Biochemist: The target is cytidine deaminase from Alphaproteobacteria: MEQNKALLFSNAKSVFSNAYAPYSKFNVSVSLLGKNTSIYTGVNVENSAFPQGMCAEAAAIGKMVTDGCTEIYEILVMADTKKPTTPCGGCRQRLMEFSKPNTPVYLCNLEGFLEETTMGLLLPGAFDLNTI

The starting nanobody, numbered sequentially like the target, is: EVQLVESGGGLVQPGGSLTLSCAASGSTSNINTMAWYRQAPGKKRELVAGIDKDRWKFYMDSVKGRFTISRDNAKNSVYLQMNSLRAEDTAVYYCTAAKNIRGSGVFKIYWGQGTLVTVSS

Backbone model:
């Protein structure tokens, strides 16, 4: 299967230091490959009122949808950790809205790839109004 | 826009070598990753090798140790040295560049026309 993970890695790496994380000191960047072949990056944007923070995934999705793309083909998440960092539960639901269960997710640090999984494995039984 | 022109394809015997070249022209600011893809008849296009502006490199497993990617930022050019070629390497090879549009964090991928590599005994 063709995978664009190296392109997604390089693009997420290029924006990684732009994360606004003064409270946690924990940077996350994301790359999304859209159906239109564009790559949408995002970084986390913290807020002193913690519930008002924005995850990197949401930032990338906002950019993608603003550009007129509503389908994600591949996802990469980058954090500077030894172990894989997965999206939080809310961010998994945000990603699934524009993904499929078999959409690949690459979990990375700044040095390389740590784990490959899928949206269906991250969020089994995701909410979908079309199945109600 | 970015234009990419490949050269260096051709017919070579198994075990032989070729060097592919790709030059970018036009609006080349904010190009991060340059890469080579290939597509054999009846097969999906696959990423062969990539190199970013800081010279971080990626190779698909089947070409590691045989292919070398390099980049000349002054010439806006990327090269693929292909050694120990096999019949399975026969494909059209495409150059690509990923450009960060106006620094926005939206990357567009530009494609060259492709150059044919045939490995035949």
């Amino acid at each position: 299967m063709e995978q664009n993970k190296a392109l997604l890695f390089s693009n997420a790496k290029s924006v990684f230091s732009n994360a606004y994380a003064p409270y946690s000191k924990f940077n996350v960047s994301v790359s999304l490959l859209g159906k239109n072949t564009s790559i949408y990056t995002g970084v986390n944007v913290e807020n002193s009122a913690f519930p008002q923070g924005m995850c990197a995934e949401a930032a990338a999705i906002g950019k993608m949808v603003t550009d007129g793309c509503t389908e994600i083909y591949e996802i990469l998440v980058m954090a500077d950790t030894k172990k894989p960092t997965t999206p939080c539960g809310g961010c998994r639901q945000r990603l699934m809205e524009f993904s499929k269960p078999n959409t690949p997710v690459y979990l990375c640090n700044l040095e390389g790839f740590l784990e490959e999984t899928t949206m269906g494995l991250l969020l089994p039984g995701a909410f979908d109004l079309n199945t109600i | 826009e970015v234009q990419l022109v490949e050269s260096g394809g051709g017919l070579v015997q198994p075990g032989g070598s070729l060097t592919l070249s790709c030059a970018a022209s036009g609006s080349t600011s904010n190009i991060n990753t340059m890469a080579w893809y290939r597509q054999a008849p009846g097969k999906k296009r696959e990423l062969v090798a990539g190199i970013d502006k800081d010279r971080w490199k990626f190779y698909m497993d089947s070409v590691k140790g045989r292919f070398t990617i390099s980049r000349d930022n002054a010439k806006n050019s990327v090269y693929l040295q292909m050694n120990s070629l096999r019949a399975e390497d026969t494909a059209v090879y495409y150059c690509t560049a990923a450009k960060n549009i106006r620094g926005s964090g939206v990357f567009k991928i530009y494609w060259g026309q492709g150059t044919l590599v045939t490995v035949s005994s």

Structural biologist: All the structures and binding outcomes here are computed predictions, not measurements.

Biochemist: The first trial puts leucine in place of the binder's Asn32, which hydrogen-bonds to target Ser10 and Asn11, and tyrosine in place of Phe58, which rests on target Ala6. Does that leave binding unchanged?

Structural biologist: No, predicted binding drops sharply, so the starting design remains our reference. No reliable complex emerges. Leucine cannot make asparagine's side-chain hydrogen bonds, but either change could be responsible.

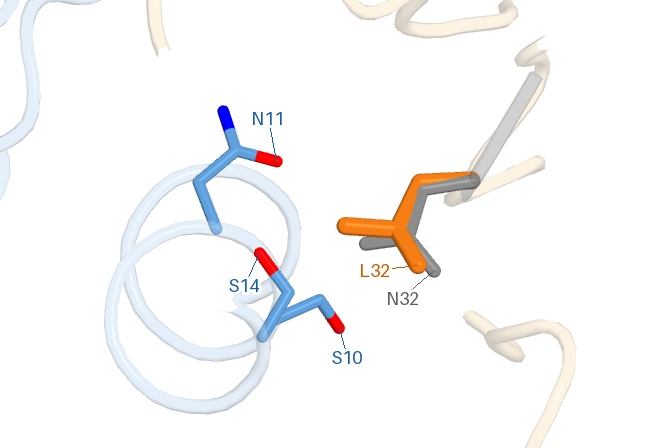
Leucine in place of Asn32 near target Ser10, Asn11 and Ser14, with the old side chain gray, the new orange and target residues blue. The close-ups each come from a single predicted structure, whose polar contacts are dashed; some don't hold up in repeat predictions, and the text doesn't count them.

Biochemist: In the binder's CDR3 loop, Lys108 only grazes target Ser38. With arginine in its place, does the variant bind less well than the reference?

Structural biologist: No, it is predicted to bind better, and becomes the reference. Arg108 hydrogen-bonds to Ser38 and forms a salt bridge with target Asp67, though binder Ile109 loses contact with target Ile39. Arginine's broad guanidinium group probably spans partners that lysine's amine cannot.

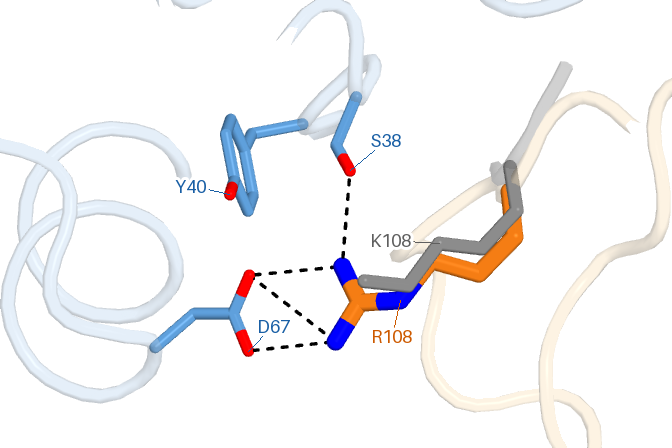
Arginine in place of Lys108, with target Ser38, Tyr40 and Asp67.

Biochemist: Next come valine in place of Thr33, which touches target Leu7, and isoleucine in place of Val106, which lies against target Tyr40 and Lys63. Does this variant outperform the reference?

Structural biologist: Yes, it does in the predictions, and both changes carry forward. Val33 still touches Leu7, Ile106 extends its contacts to target Asp67, and binder Asn32 gains a hydrogen bond to target Ser10. Fuller nonpolar packing may help, though neither change can take the credit alone.

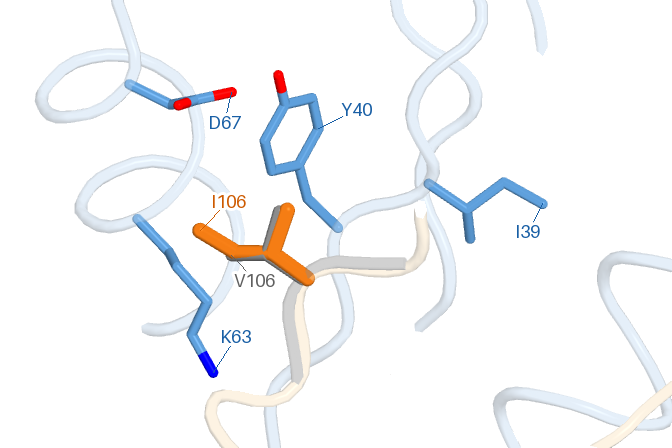
Isoleucine in place of Val106, with target Ile39, Tyr40, Lys63 and Asp67.

Biochemist: Asp52 in CDR2 hydrogen-bonds to target Ser10 and forms a salt bridge with target Lys13. How would tyrosine in its place affect engagement?

Structural biologist: It greatly weakens predicted engagement, leaving the binder's placement uncertain. A neutral ring cannot supply that salt bridge, and may also crowd the target helix.

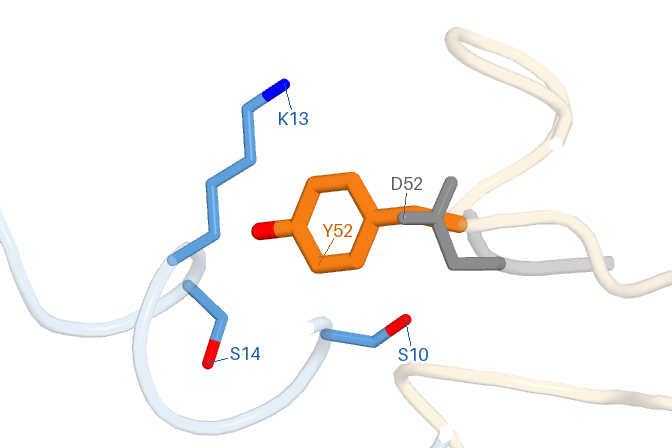
Tyrosine in place of Asp52, with target Ser10, Lys13 and Ser14.

Biochemist: Take methionine in place of Trp56, which covers target Ala6, Phe9 and Ser10, with valine in place of Gly105, whose backbone hydrogen-bonds to target Thr41. Is binding unchanged?

Structural biologist: No, computed binding falls steeply, with no trustworthy arrangement of the partners. Methionine lacks tryptophan's broad face, and valine may obstruct the backbone's close approach, but this trial cannot separate those effects.

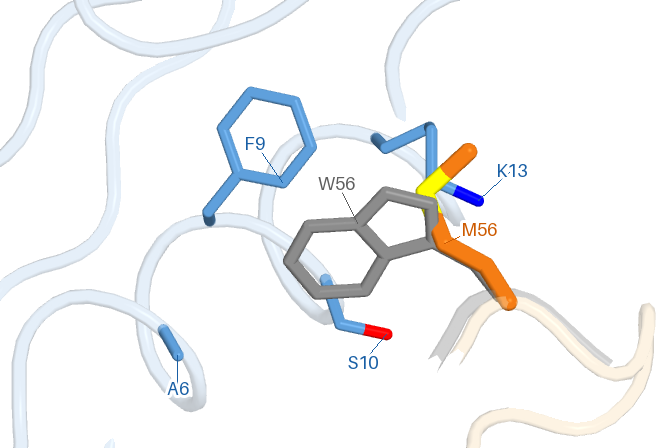
Methionine in place of Trp56, overlaid on the reference's pose, with target Ala6, Phe9, Ser10 and Lys13.

Biochemist: Binder Ser104 hydrogen-bonds through its backbone to target Lys63. Does a variant with tryptophan in its place bind less well?

Structural biologist: Yes, it is predicted to bind less well. The backbone bond survives and the ring gains no contact, so the contacts don't explain the loss.

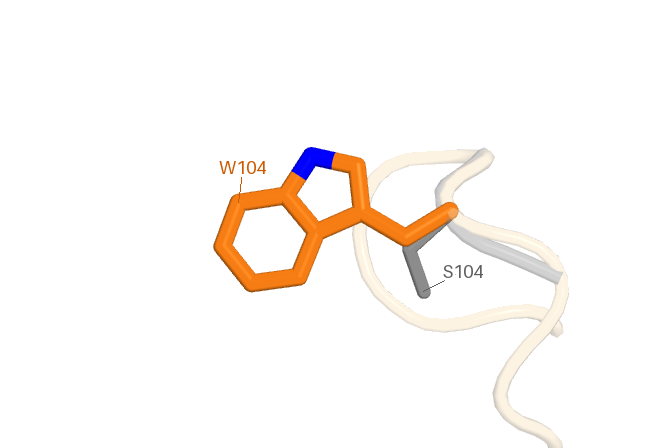
Tryptophan in place of Ser104, with no target residue close enough to draw.

Biochemist: Now threonine goes in place of Ile106, which meets target Tyr40, Lys63 and Asp67, and serine in place of Arg108, which bonds to target Ser38 and Asp67. Does this outperform the reference?

Structural biologist: No, it is predicted to underperform badly, and no dependable binding geometry appears. Serine lacks arginine's charge and reach, while threonine offers less nonpolar surface than isoleucine. Either could loosen the hold around Asp67.

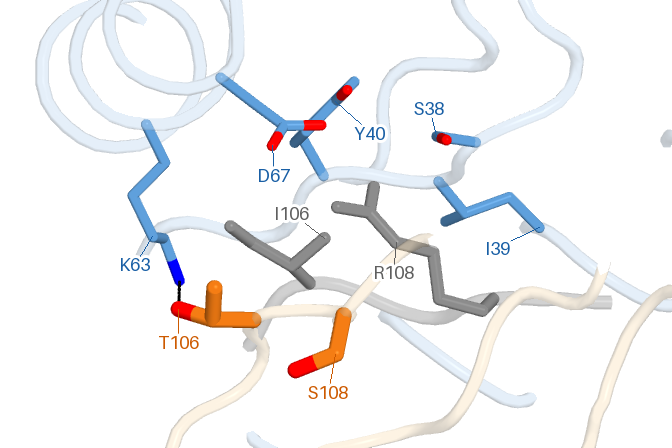
Threonine in place of Ile106 and serine in place of Arg108, with target Ser38, Ile39, Tyr40, Lys63 and Asp67.

Biochemist: Consider aspartate in place of Asn32, the hydrogen-bond partner of target Ser10 and Asn11, plus leucine in place of Ile106, against target Tyr40, Lys63 and Asp67. How would engagement respond?

Structural biologist: Modelled engagement is far weaker, and the complex is too uncertain to read. Both changes look conservative, yet aspartate loses the amide's hydrogen-bond donor and adds charge, while leucine branches at a different carbon. Either might spoil the fit.

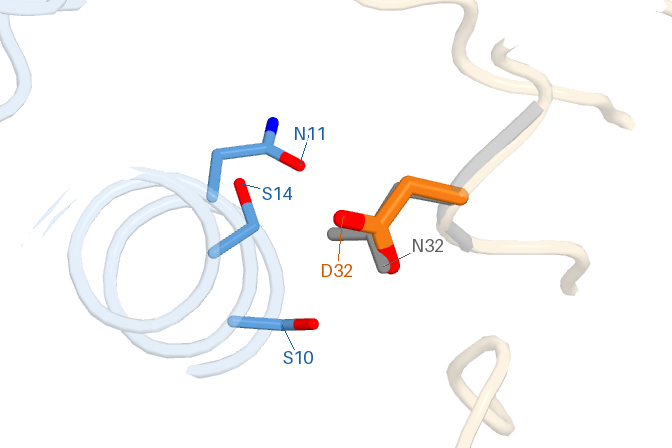
Aspartate in place of Asn32, overlaid on the reference's pose, with target Ser10, Asn11 and Ser14.

Biochemist: Binder Phe107 sits against target Asn11 and Thr41 and pairs backbones with target Ile39. Does tyrosine in its place leave binding unchanged?

Structural biologist: No, predicted binding goes far down. Tyr107 keeps those contacts, adds packing against Ile39 and hydrogen-bonds to target Ser14, so the contacts alone don't account for it. Perhaps burying the hydroxyl costs more than its bond repays.

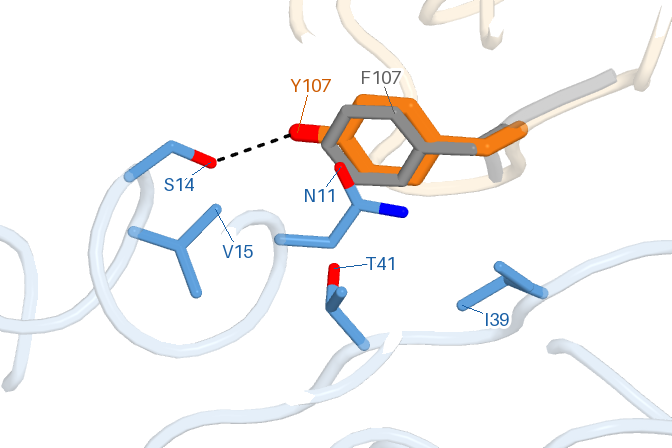
Tyrosine in place of Phe107, with target Asn11, Ser14, Val15, Ile39 and Thr41.

Biochemist: What about arginine in place of Asn32, which bonds to target Ser10 and Asn11? Does that variant bind less well?

Structural biologist: Yes, far less well in the predictions. Arg32 leans on target Ser14 without those hydrogen bonds. Binder Phe107 gains packing against target Ile39, but binder Asp52 loses its salt bridge to target Lys13. This isolated change suggests that position 32 needs a compact amide, consistent with the leucine and aspartate variants.

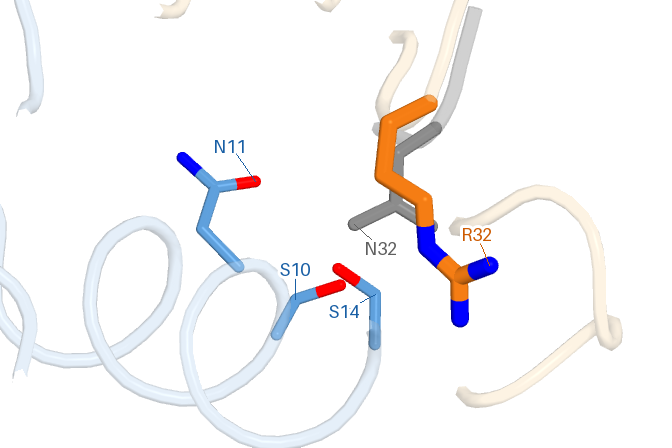
Arginine in place of Asn32, with target Ser10, Asn11 and Ser14.

Biochemist: Threonine returns in place of Val33, beside target Leu7, along with methionine in place of Phe58, on target Ala6. Does this outperform the reference?

Structural biologist: No, its computed binding is far poorer. Thr33 touches target Leu7 and Ser10, and Met58 touches target Lys5, Ala6 and Phe113. Binder Asp54 gains a salt bridge to target Lys13. Target Ser10 gains packing from binder Asp52, but loses it from Trp56, along with a hydrogen bond to Asn32. The binder may sit less well on the helix, through either change.

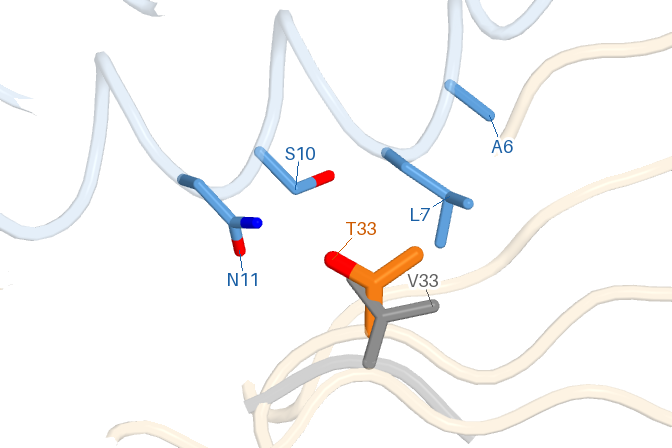
Threonine in place of Val33, with target Ala6, Leu7, Ser10 and Asn11.

Biochemist: Binder Ala98 just brushes target Leu7 and Asn11, and binder Asn100 has no consistent target contact. How would isoleucine in place of Ala98 and proline in place of Asn100 affect engagement?

Structural biologist: They weaken predicted engagement greatly. Ile98 settles against Leu7, but hydrogen bonds vanish between binder Asn32 and the target's Ser10 backbone, and between binder Ser104 and target Lys63. Isoleucine's bulk or proline's rigidity may distort CDR3.

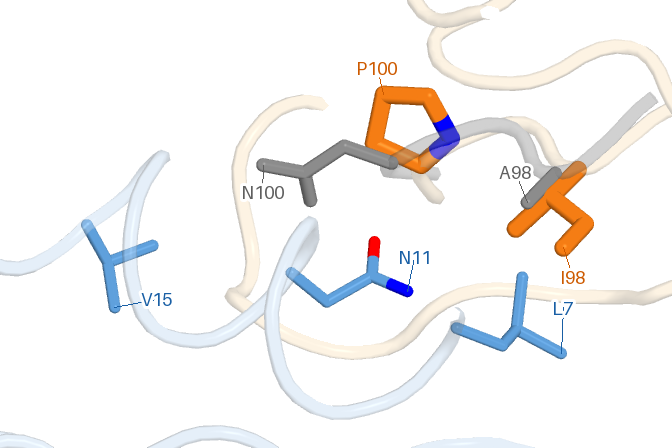
Isoleucine in place of Ala98 and proline in place of Asn100, with target Leu7, Asn11 and Val15.

Biochemist: Does leucine in place of Gly105, the backbone partner of target Thr41, leave binding unchanged?

Structural biologist: No, predicted binding plunges, and no convincing complex forms. Glycine probably permits a tight approach or backbone bend that a side chain disrupts.

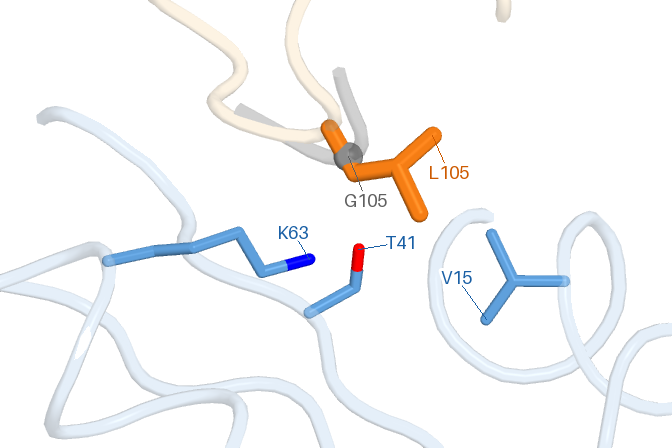
Leucine in place of Gly105, with target Val15, Thr41 and Lys63.

Biochemist: Arg55 in CDR2 has no lasting contact with the target. With glycine in its place, does the variant bind less well?

Structural biologist: No, it is expected to bind about as well. Glycine finds no steady partner either, suggesting that this side chain contributes little. The reference keeps Arg55.

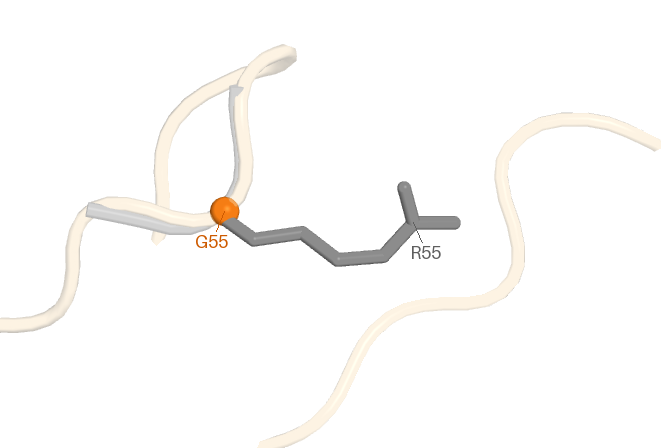
Glycine in place of Arg55, with no target residue close enough to draw.

Biochemist: Does a variant with methionine in place of Gly105, at that backbone pairing with target Thr41, outperform the reference?

Structural biologist: No, it falls far short in the predictions, with no reliable placement. Even a flexible, unbranched side chain seems not to fit, in line with the valine and leucine variants.

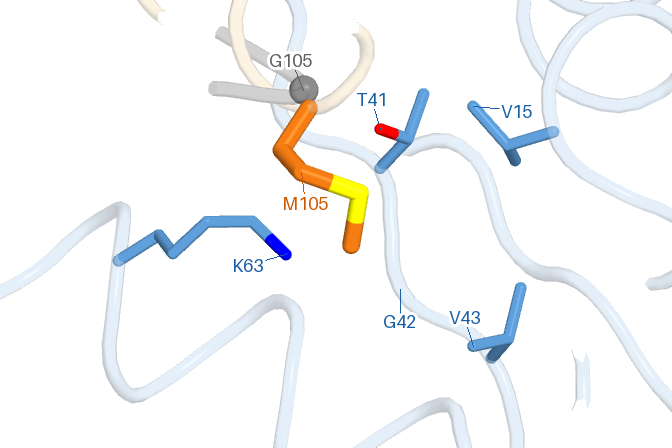
Methionine in place of Gly105, with target Val15, Thr41, Gly42, Val43 and Lys63.

Biochemist: How would aspartate in place of Ala98, which lightly touches target Leu7 and Asn11, affect engagement?

Structural biologist: It strengthens predicted engagement, and this becomes the reference. Asp98 hydrogen-bonds to Asn11, while Leu7 now meets binder Phe58 and Ile109 instead of Val33. A short carboxylate plausibly suits Asn11's amide, accepting a bond that alanine's methyl cannot.

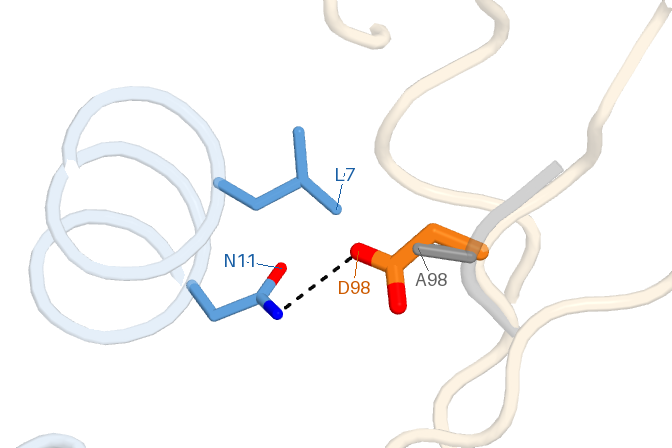
Aspartate in place of Ala98, with target Leu7 and Asn11.

Biochemist: Which design is best overall?

Structural biologist: The one carrying Val33, Asp98, Ile106 and Arg108, predicted to bind far better than the start, with a confidently modelled interface: EVQLVESGGGLVQPGGSLTLSCAASGSTSNINVMAWYRQAPGKKRELVAGIDKDRWKFYMDSVKGRFTISRDNAKNSVYLQMNSLRAEDTAVYYCTADKNIRGSGIFRIYWGQGTLVTVSS

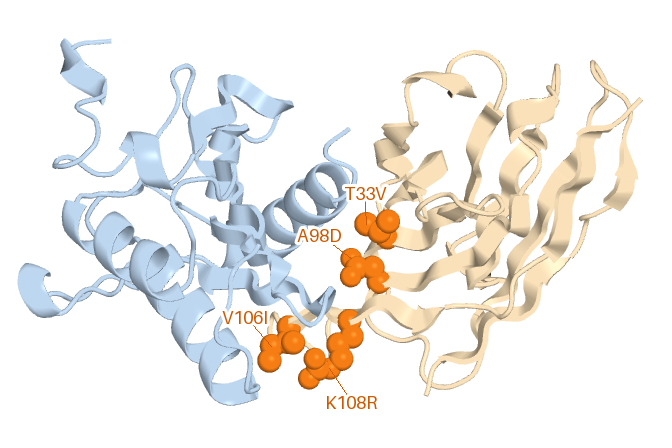
The final complex, with the target pale blue, the binder pale orange and side chains that differ from the start as orange spheres.

Biochemist: What does this target want from a binder?

Structural biologist: Along the target's N-terminal helix, the predictions favor short polar side chains on the binder: Asn32 for Ser10 and Asn11, Asp98 for Asn11, and Asp52 for Ser10 and Lys13. The binder's aromatic Trp56 and Phe58 cover the helix's Ala6, Leu7 and Phe9, though neither is changed in isolation.

Along the target strand and the neighboring Lys63 and Asp67, they favor a closely fitted CDR3: Gly105 for backbone pairing with Thr41, nonpolar Ile106 against Tyr40, Phe107 without a hydroxyl, and Arg108 reaching Ser38 and Asp67. Support for Ile106 comes only alongside other changes.

They disfavor bulky replacements at binder positions 32, 52, 104 and 105, while position 55 tolerates losing its side chain. Extra contacts alone are not enough, since several variants gain some and still have much weaker predicted binding.